# Shaping a nanobody against an SRPBCC family protein

A tryptophan sits at one end of an oily helical stretch on our target, an SRPBCC family protein from Alphaproteobacteria. Phenylalanine, isoleucine, leucine and valine follow it along the helix, with arginines at the edges and loops close by.

Target sequence: MKRIMIAATAKSGASPATVFALLKDGSTWPTWAMFDSFELERPGRQEPFGVGAIRVFKTRVSCAREEIVELIPDRRLSYILLSGFPFREYRADVDLEPTDGGGTAIRWRASFYPKYFGTGWFWRIFMALVLATIARQLASAANHHIGHNG

Starting nanobody: QVQLQESGGGLVQPGGSLRLSCAASGDFSNVRAVGWYRQAPGHQRELVAVKIDDEEEDYTESVKGRFTISRDNARKMVYLQMNSLKPEDTAVYYCNAMRLRFSRGGWELYTYWGQGTQVTVSS

Here is the predicted structure of the unmutated complex.
């Protein structure tokens, strides 16, 4: 099977630090993303949401377990999928680049092998839409923080 | 609800061209992905081309460079331009639309199919 590679982009008027704070703190995700709940199954080695943290995100129909494997403050968060979808070797990299107006360009990339033969096209399309949606949700949530004390 | 109707199939000689059309009715503006699939006798239905969020296009390897998917939202149409046709392209071609809505309770996936249009490339 060939490795599936997908990417999504979105732009926010908020700074990279503002975007990164929402991205890193998994407990915020139910407030802006498509998930019902968050649980920190294992804190990171040096801080709760740092490298080594295992984050659990649930919906009515899914339970995704993710481990943080790389953090570059205000620039990159990378994670692998431990369970929840039929993928092997799933890795995602979320990169934040400053824009000229003080905002952020978000690039959310992922790669994986589908676990079952013949399902690659479905997962390619489905996950492309998931990444596109969540990247836009992150950008929108960060924008709401520009005009508020907080 | 989205309803899809294909047209433009037919008999063509190798090397020829056809343009398939897919007319949509219903709420087409919420469709996040459109595609063409094909099924030859004795084979499983396979993806031919997909267009995601009016931006990203992808094609199965055997048709890259020969087939082009496009979408006209104003007319609620999806097209497949097929050039340099080969006997191996002979199949029933199906238009497909995917509506995917994300919410705090998860996602809702709706998949819509046309009835198919026959393409025959005779050697």
């Amino acid at each position: 099977m060939k490795r599936i590679m997908i990417a999504a982009t979105a732009k926010s008027g908020a700074s990279p630090a503002t975007v990164f704070a929402l991205l890193k703190d998994g407990s915020t995700w139910p407030t802006w993303a498509m998930f019902d709940s968050f649980e920190l199954e294992r804190p990171g080695r040096q801080e709760p949401f740092g490298v080594g943290a295992i984050r659990v995100f649930k919906t009515r129909v899914s339970c995704a377990r993710e481990e943080i494997v790389e953090l570059i403050p205000d620039r990159r968060l990378s994670y692998i999928l431990l369970s929840g979808f039929p993928f092997r070797e799933y890795r995602a990299d979320v990169d934040l680049e400053p824009t000229d107006g003080g905002g952020t360009a978000i690039r959310w990339r992922a790669s994986f092998y589908p676990k079952y033969f013949g399902t690659g096209w479905f997962w390619r399309i489905f996950m492309a839409l998931v990444l596109a949606t969540i990247a836009r949700q992150l950008a929108s949530a960060a924008n709401h923080h520009i005009g508020h004390n907080g | 609800q989205v309803q899809l109707q294909e047209s433009g199939g037919g008999l063509v000689q190798p090397g020829g061209s056809l343009r398939l059309s897919c007319a949509a009715s219903g709420d087409f503006s919420n469709v996040r992905a459109v595609g063409w699939y094909r099924q030859a006798p004795g084979h499983q239905r396979e993806l031919v081309a997909v267009k995601i969020d009016d931006e990203e296009e992808d094609y199965t390897e055997s048709v890259k460079g020969r087939f082009t998917i496009s979408r006209d939202n104003a007319r609620k149409m999806v097209y497949l331009q097929m050039n340099s046709l080969k006997p191996e392209d002979t199949a029933v071609y199906y238009c497909n639309a995917m509506r995917l809505r994300f919410s705090r309770g998860g996602w809702e996936l709706y998949t819509y199919w046309g009835q198919g249009t026959q393409v025959t490339v005779s050697s």

Every structure and binding outcome here comes from computation, not from lab measurement. Residues are numbered sequentially along each chain, with no antibody numbering scheme.

In the starting design, our first lead, the nanobody's CDR2 covers target I125 and L129 and forms salt bridges with target R124 and R136. Its CDR3 rests on the same helix and reaches the loops around target M34 and R60.

## E55F

Consider E55F, which is predicted to worsen binding. In CDR2, E55 has no steady partner, while the new phenylalanine packs against target A132. However, binder L47 and D58 lose their hold on target W121, and binder R104 loses a backbone hydrogen bond to target D36. These losses may outweigh the added packing.

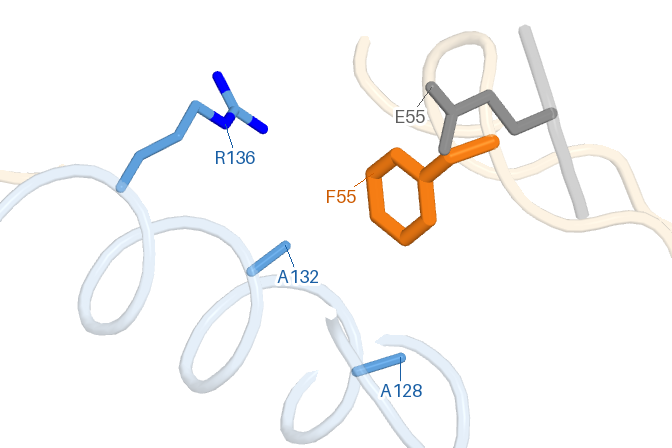
E55F near target A128, A132 and R136, with the old side chain in gray, the new one in orange and target residues in blue. Dashes in these pictures mark polar contacts in a single prediction; a bond that most other predictions lack is treated as absent in the text.

## A33V+Y59L+W107Q

With A33V+Y59L+W107Q, predicted target engagement falls far below that of the current lead. A33 in CDR1 only grazes target I125 and L129, and Y59 in CDR2 grazes target W121, but W107 in CDR3 packs against target V61 and F126. The variant has no reliable modelled placement. Losing the aromatic ring at 107 is a plausible cause, though the three replacements cannot be separated.

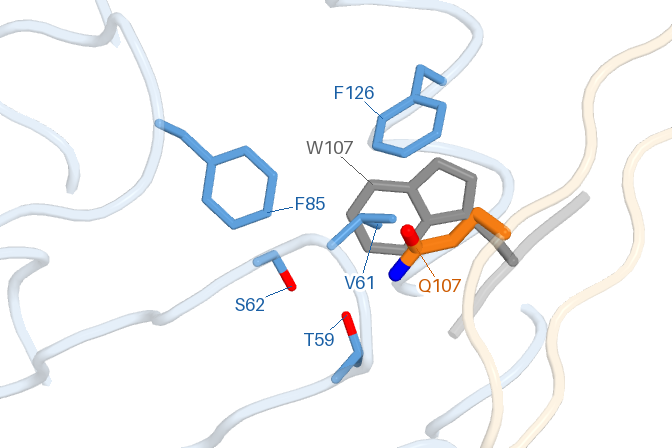
W107Q near target T59, V61, S62, F85 and F126.

## E108S

Next comes E108S, and predicted binding worsens. Neither side chain at this CDR3 position holds a steady contact with the target. The backbone hydrogen bond between binder R104 and target D36 disappears, so the effect may be indirect, through the shape of the loop.

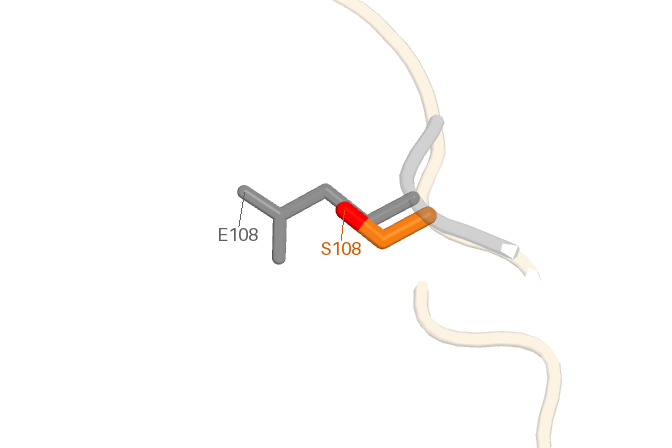
E108S, with no target residue close enough to draw.

## G106Y

Incorporating G106Y is expected to reduce affinity sharply. G106 in CDR3 just brushes target M34 and T59, and the tyrosine variant cannot be placed with confidence. Glycine fits tight spaces and permits unusual backbone angles, and the loop may need either property here.

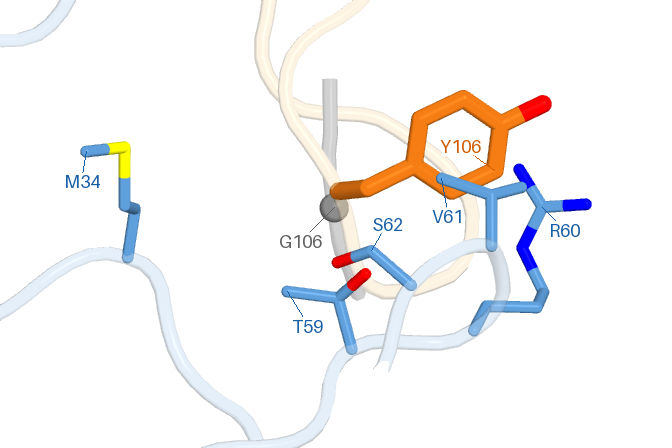
G106Y overlaid on the earlier design's pose, near target M34, T59, R60, V61 and S62.

## E55F+F102V+W107Y

The combination E55F+F102V+W107Y gives a tighter predicted binder than the current lead. Where W107 lay against target V61 and F126, Y107 packs among target M34, F35, V130, T133, I134 and Q137. It also hydrogen bonds to Q137 and the backbone of M34. Tyrosine suits such a spot, offering a ring for the oily residues and a hydroxyl for polar partners.

The smaller V102 in CDR3 keeps target M34 and T133 but gives up L129 and V130, perhaps making room for the tyrosine. F55 has no steady contact, and binder D53 loses its salt bridge to target R136. No replacement can take sole credit, and all three carry forward into the new lead.

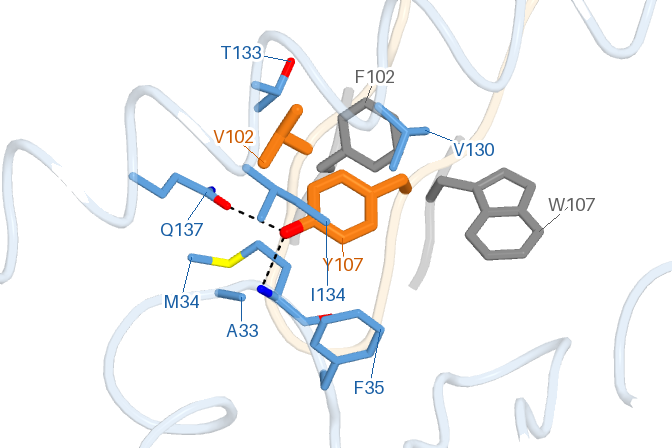
W107Y and F102V near target A33, M34, F35, V130, T133, I134 and Q137.

## V102I

Once V102I is made, the modelled interaction is badly undermined. Valine packs against target M34 and T133, yet with just one more carbon the binder has no dependable pose. Size alone is an incomplete explanation, since phenylalanine occupied this position at the start. Space may be tighter now that the binder carries Y107.

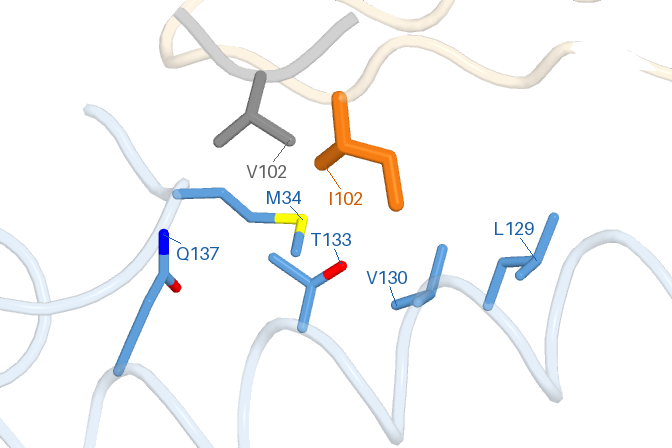
V102I near target M34, L129, V130, T133 and Q137.

## L109M

Consider L109M, which greatly weakens predicted binding. L109 in CDR3 rests against target F122 and F126, and the methionine variant finds no convincing placement. Both side chains are hydrophobic, so leucine's branched, less flexible shape may be what suits these rings.

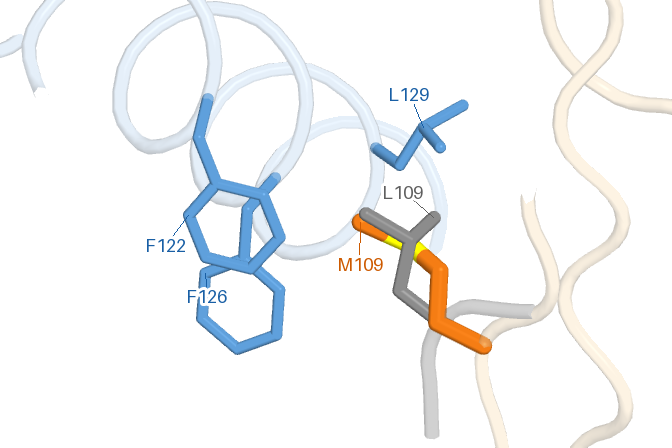
L109M near target F122, F126 and L129.

## Y107N

The computed effect of Y107N is a steep drop in target engagement, with no trustworthy pose. Asparagine can form hydrogen bonds, but it is short and has no ring. It probably cannot fill the space by target F35, V130 and I134 while reaching tyrosine's polar partners.

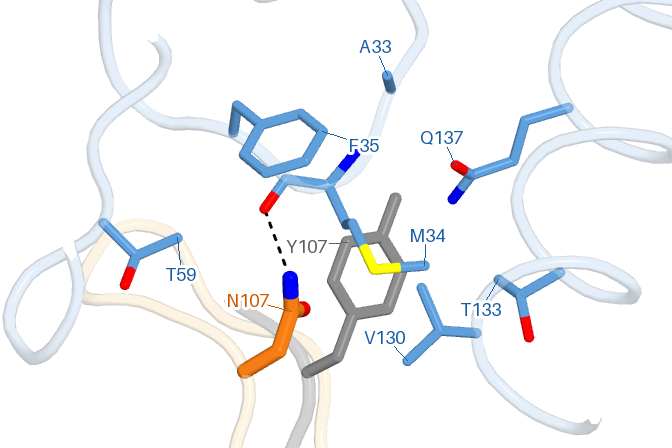
Y107N near target A33, M34, F35, T59, V130, T133 and Q137.

## G106P

For G106P, predicted binding is much worse. In the current lead, G106 makes a backbone hydrogen bond with target M34, whereas the proline variant has no well-defined pose. Proline lacks a backbone NH and restricts the chain's angles, either of which could disrupt this turn.

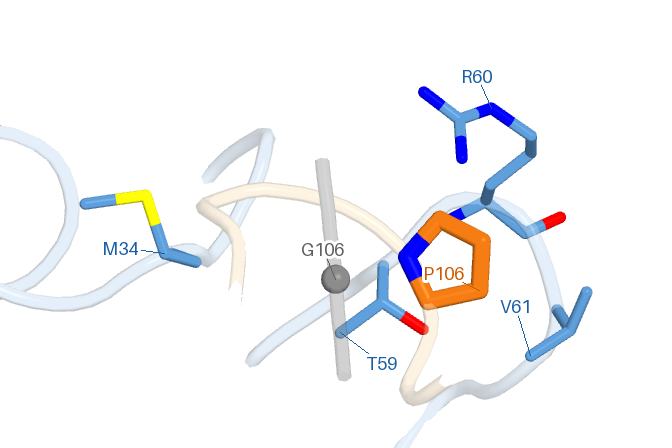
G106P overlaid on the earlier design's pose, near target M34, T59, R60 and V61.

## Y107W

Incorporating Y107W should, by the prediction, cut affinity substantially. Tryptophan still packs against target F35, V130 and I134, but loses the hydrogen bonds and packing with M34 and Q137, along with the contact to T133. Binder D53 regains its salt bridge to target R136, evidently without making up the difference. Restoring the original residue suggests that tyrosine itself matters in this lead.

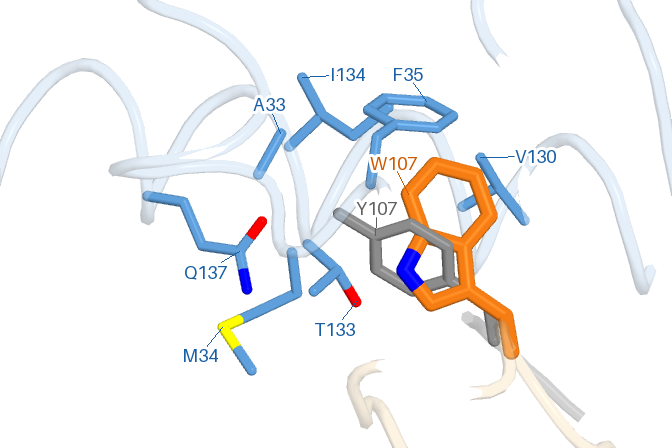
Y107W near target A33, M34, F35, V130, T133, I134 and Q137.

## G106M

Now G106M is evaluated, and it gives a looser predicted binder than the current lead. Methionine packs against target R60, and the backbone hydrogen bond to target M34 shifts from binder position 106 to G105. Binder E108 loses the salt bridge it makes with R60 in the lead. A flexible side chain seems less disruptive than tyrosine or proline, but glycine remains preferred.

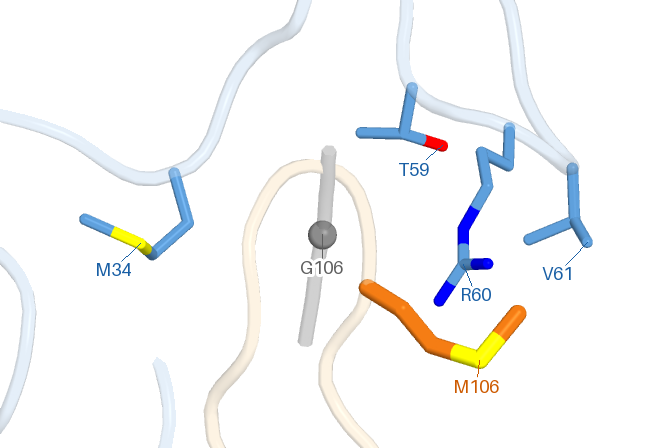
G106M near target M34, T59, R60 and V61.

## I52A

Once I52A is made, the predicted interaction is severely weakened. I52 in CDR2 lies across target I125, A128 and L129, and the alanine variant yields no credible pose. A lone methyl group probably leaves too much of this hydrophobic patch uncovered.

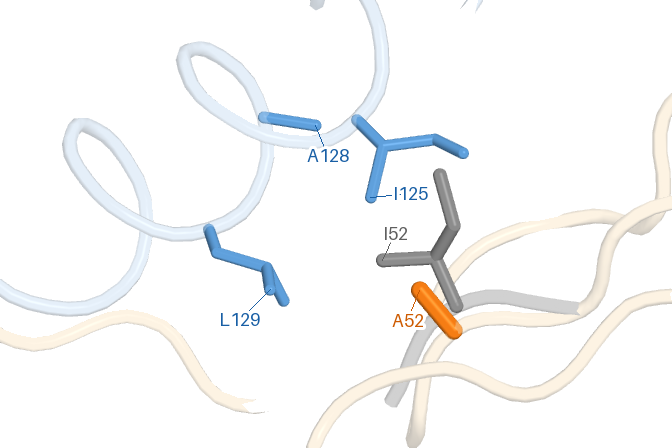
I52A overlaid on the earlier design's pose, near target I125, A128 and L129.

## S103T+G105V+Y107F

Consider S103T+G105V+Y107F, which leaves predicted binding far worse, with the binder's placement uncertain. In the lead's CDR3, S103 lightly touches target M34 and R60, and G105 makes a backbone hydrogen bond with R60. Valine could strain that turn, while phenylalanine lacks the hydroxyl of Y107. Any of the three replacements could contribute.

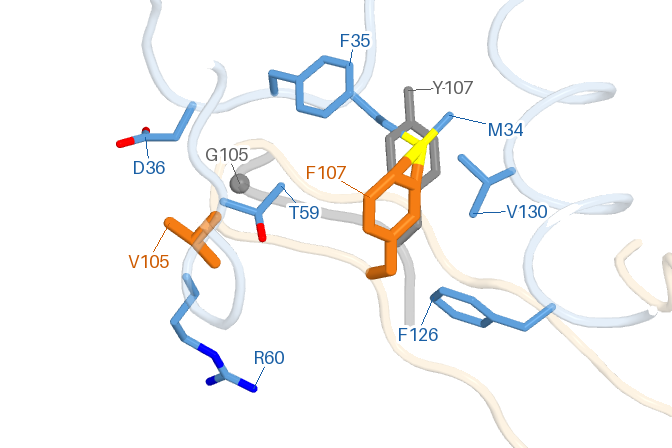
Y107F and G105V near target M34, F35, D36, T59, R60, F126 and V130.

## S103R

With S103R, modelled target engagement is greatly reduced, and no reliable pose emerges. Serine's faint contacts explain little of this. A long, positive side chain may crowd the loop or be repelled by nearby target R60.

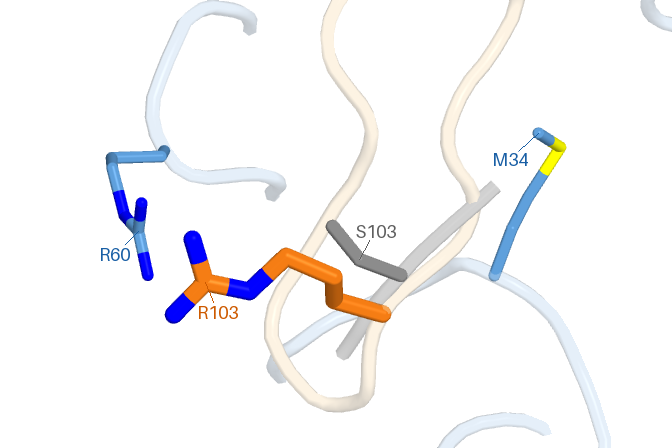
S103R near target M34 and R60.

## M98Q

Turning to M98Q, predicted binding improves. At the base of CDR3, glutamine packs against target I125 just as methionine does, and binder V50 gains a contact with target W121. Glutamine has a similar length and a polar tip, which may suit the edge of an oily patch, though the contacts give no firm explanation. M98Q joins the lead.

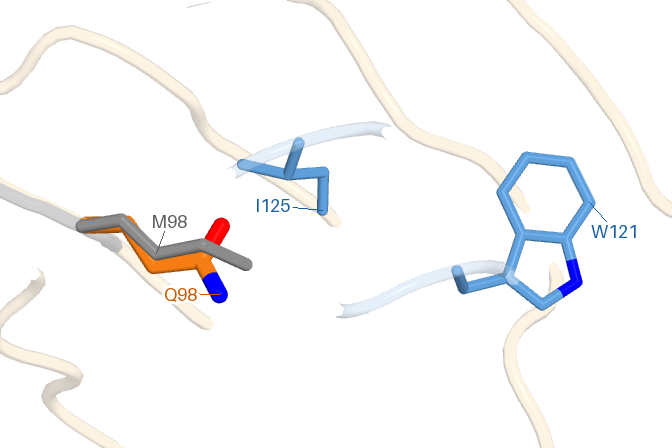
M98Q near target W121 and I125.

## E56P

Incorporating E56P is predicted to boost affinity. E56 in CDR2 forms a salt bridge with target R124, while proline has no steady target contact. The gains appear in its neighbors: binder D53 packs against target L129, and binder F55 against I6 and A8 on a target strand. Proline may hold the loop in a shape that puts F55 to use, and binder D58 still pairs with R124. E56P is kept.

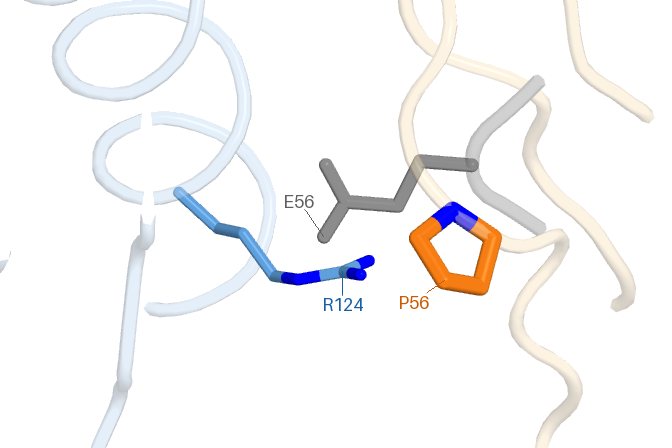
E56P near target R124.

## The resulting design

The best design overall carries E55F+E56P+M98Q+F102V+W107Y. It is predicted to bind far better than the starting nanobody, with a confidently modelled interface.

Final sequence: QVQLQESGGGLVQPGGSLRLSCAASGDFSNVRAVGWYRQAPGHQRELVAVKIDDFPEDYTESVKGRFTISRDNARKMVYLQMNSLKPEDTAVYYCNAQRLRVSRGGYELYTYWGQGTQVTVSS

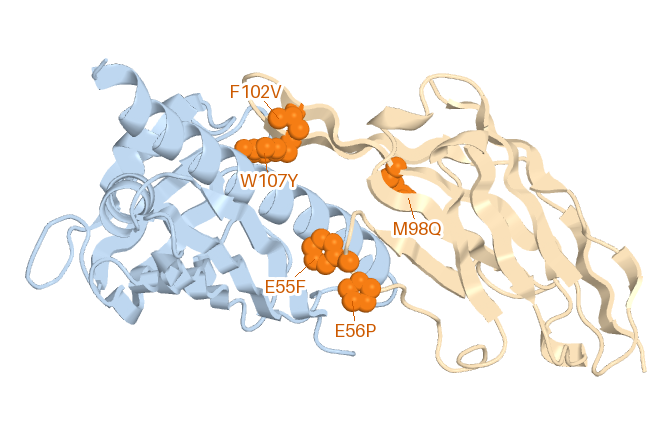
The whole final complex, with the target in pale blue, the binder in pale orange and side chains that differ from the start as orange spheres.

## What this target wants

The predictions favor well-fitted hydrophobic cover along the target helix: binder I52 on I125, A128 and L129, binder L100 on F126, L129 and V130, and binder L109 on F122 and F126. They favor tyrosine at binder 107, where it combines packing with hydrogen bonds to target M34 and Q137, accompanied by a compact valine at 102.

Near the target's loops, the modelled interface relies on the backbone of binder G105 and G106, with a small serine at 103. Around the rim, acidic binder residues D53, D58 and E108 meet target R136, R124 and R60, respectively. Glutamine is favored at binder 98 and proline at 56, alongside an F55 that reaches the target strand, although E55F alone lowers predicted binding.

The predictions argue against shrinking binder I52, replacing G106 or Y107, placing arginine at 103 and trading E108 for serine. Even conservative replacements such as V102I and L109M fare poorly, so shape appears to matter here as much as hydrophobicity.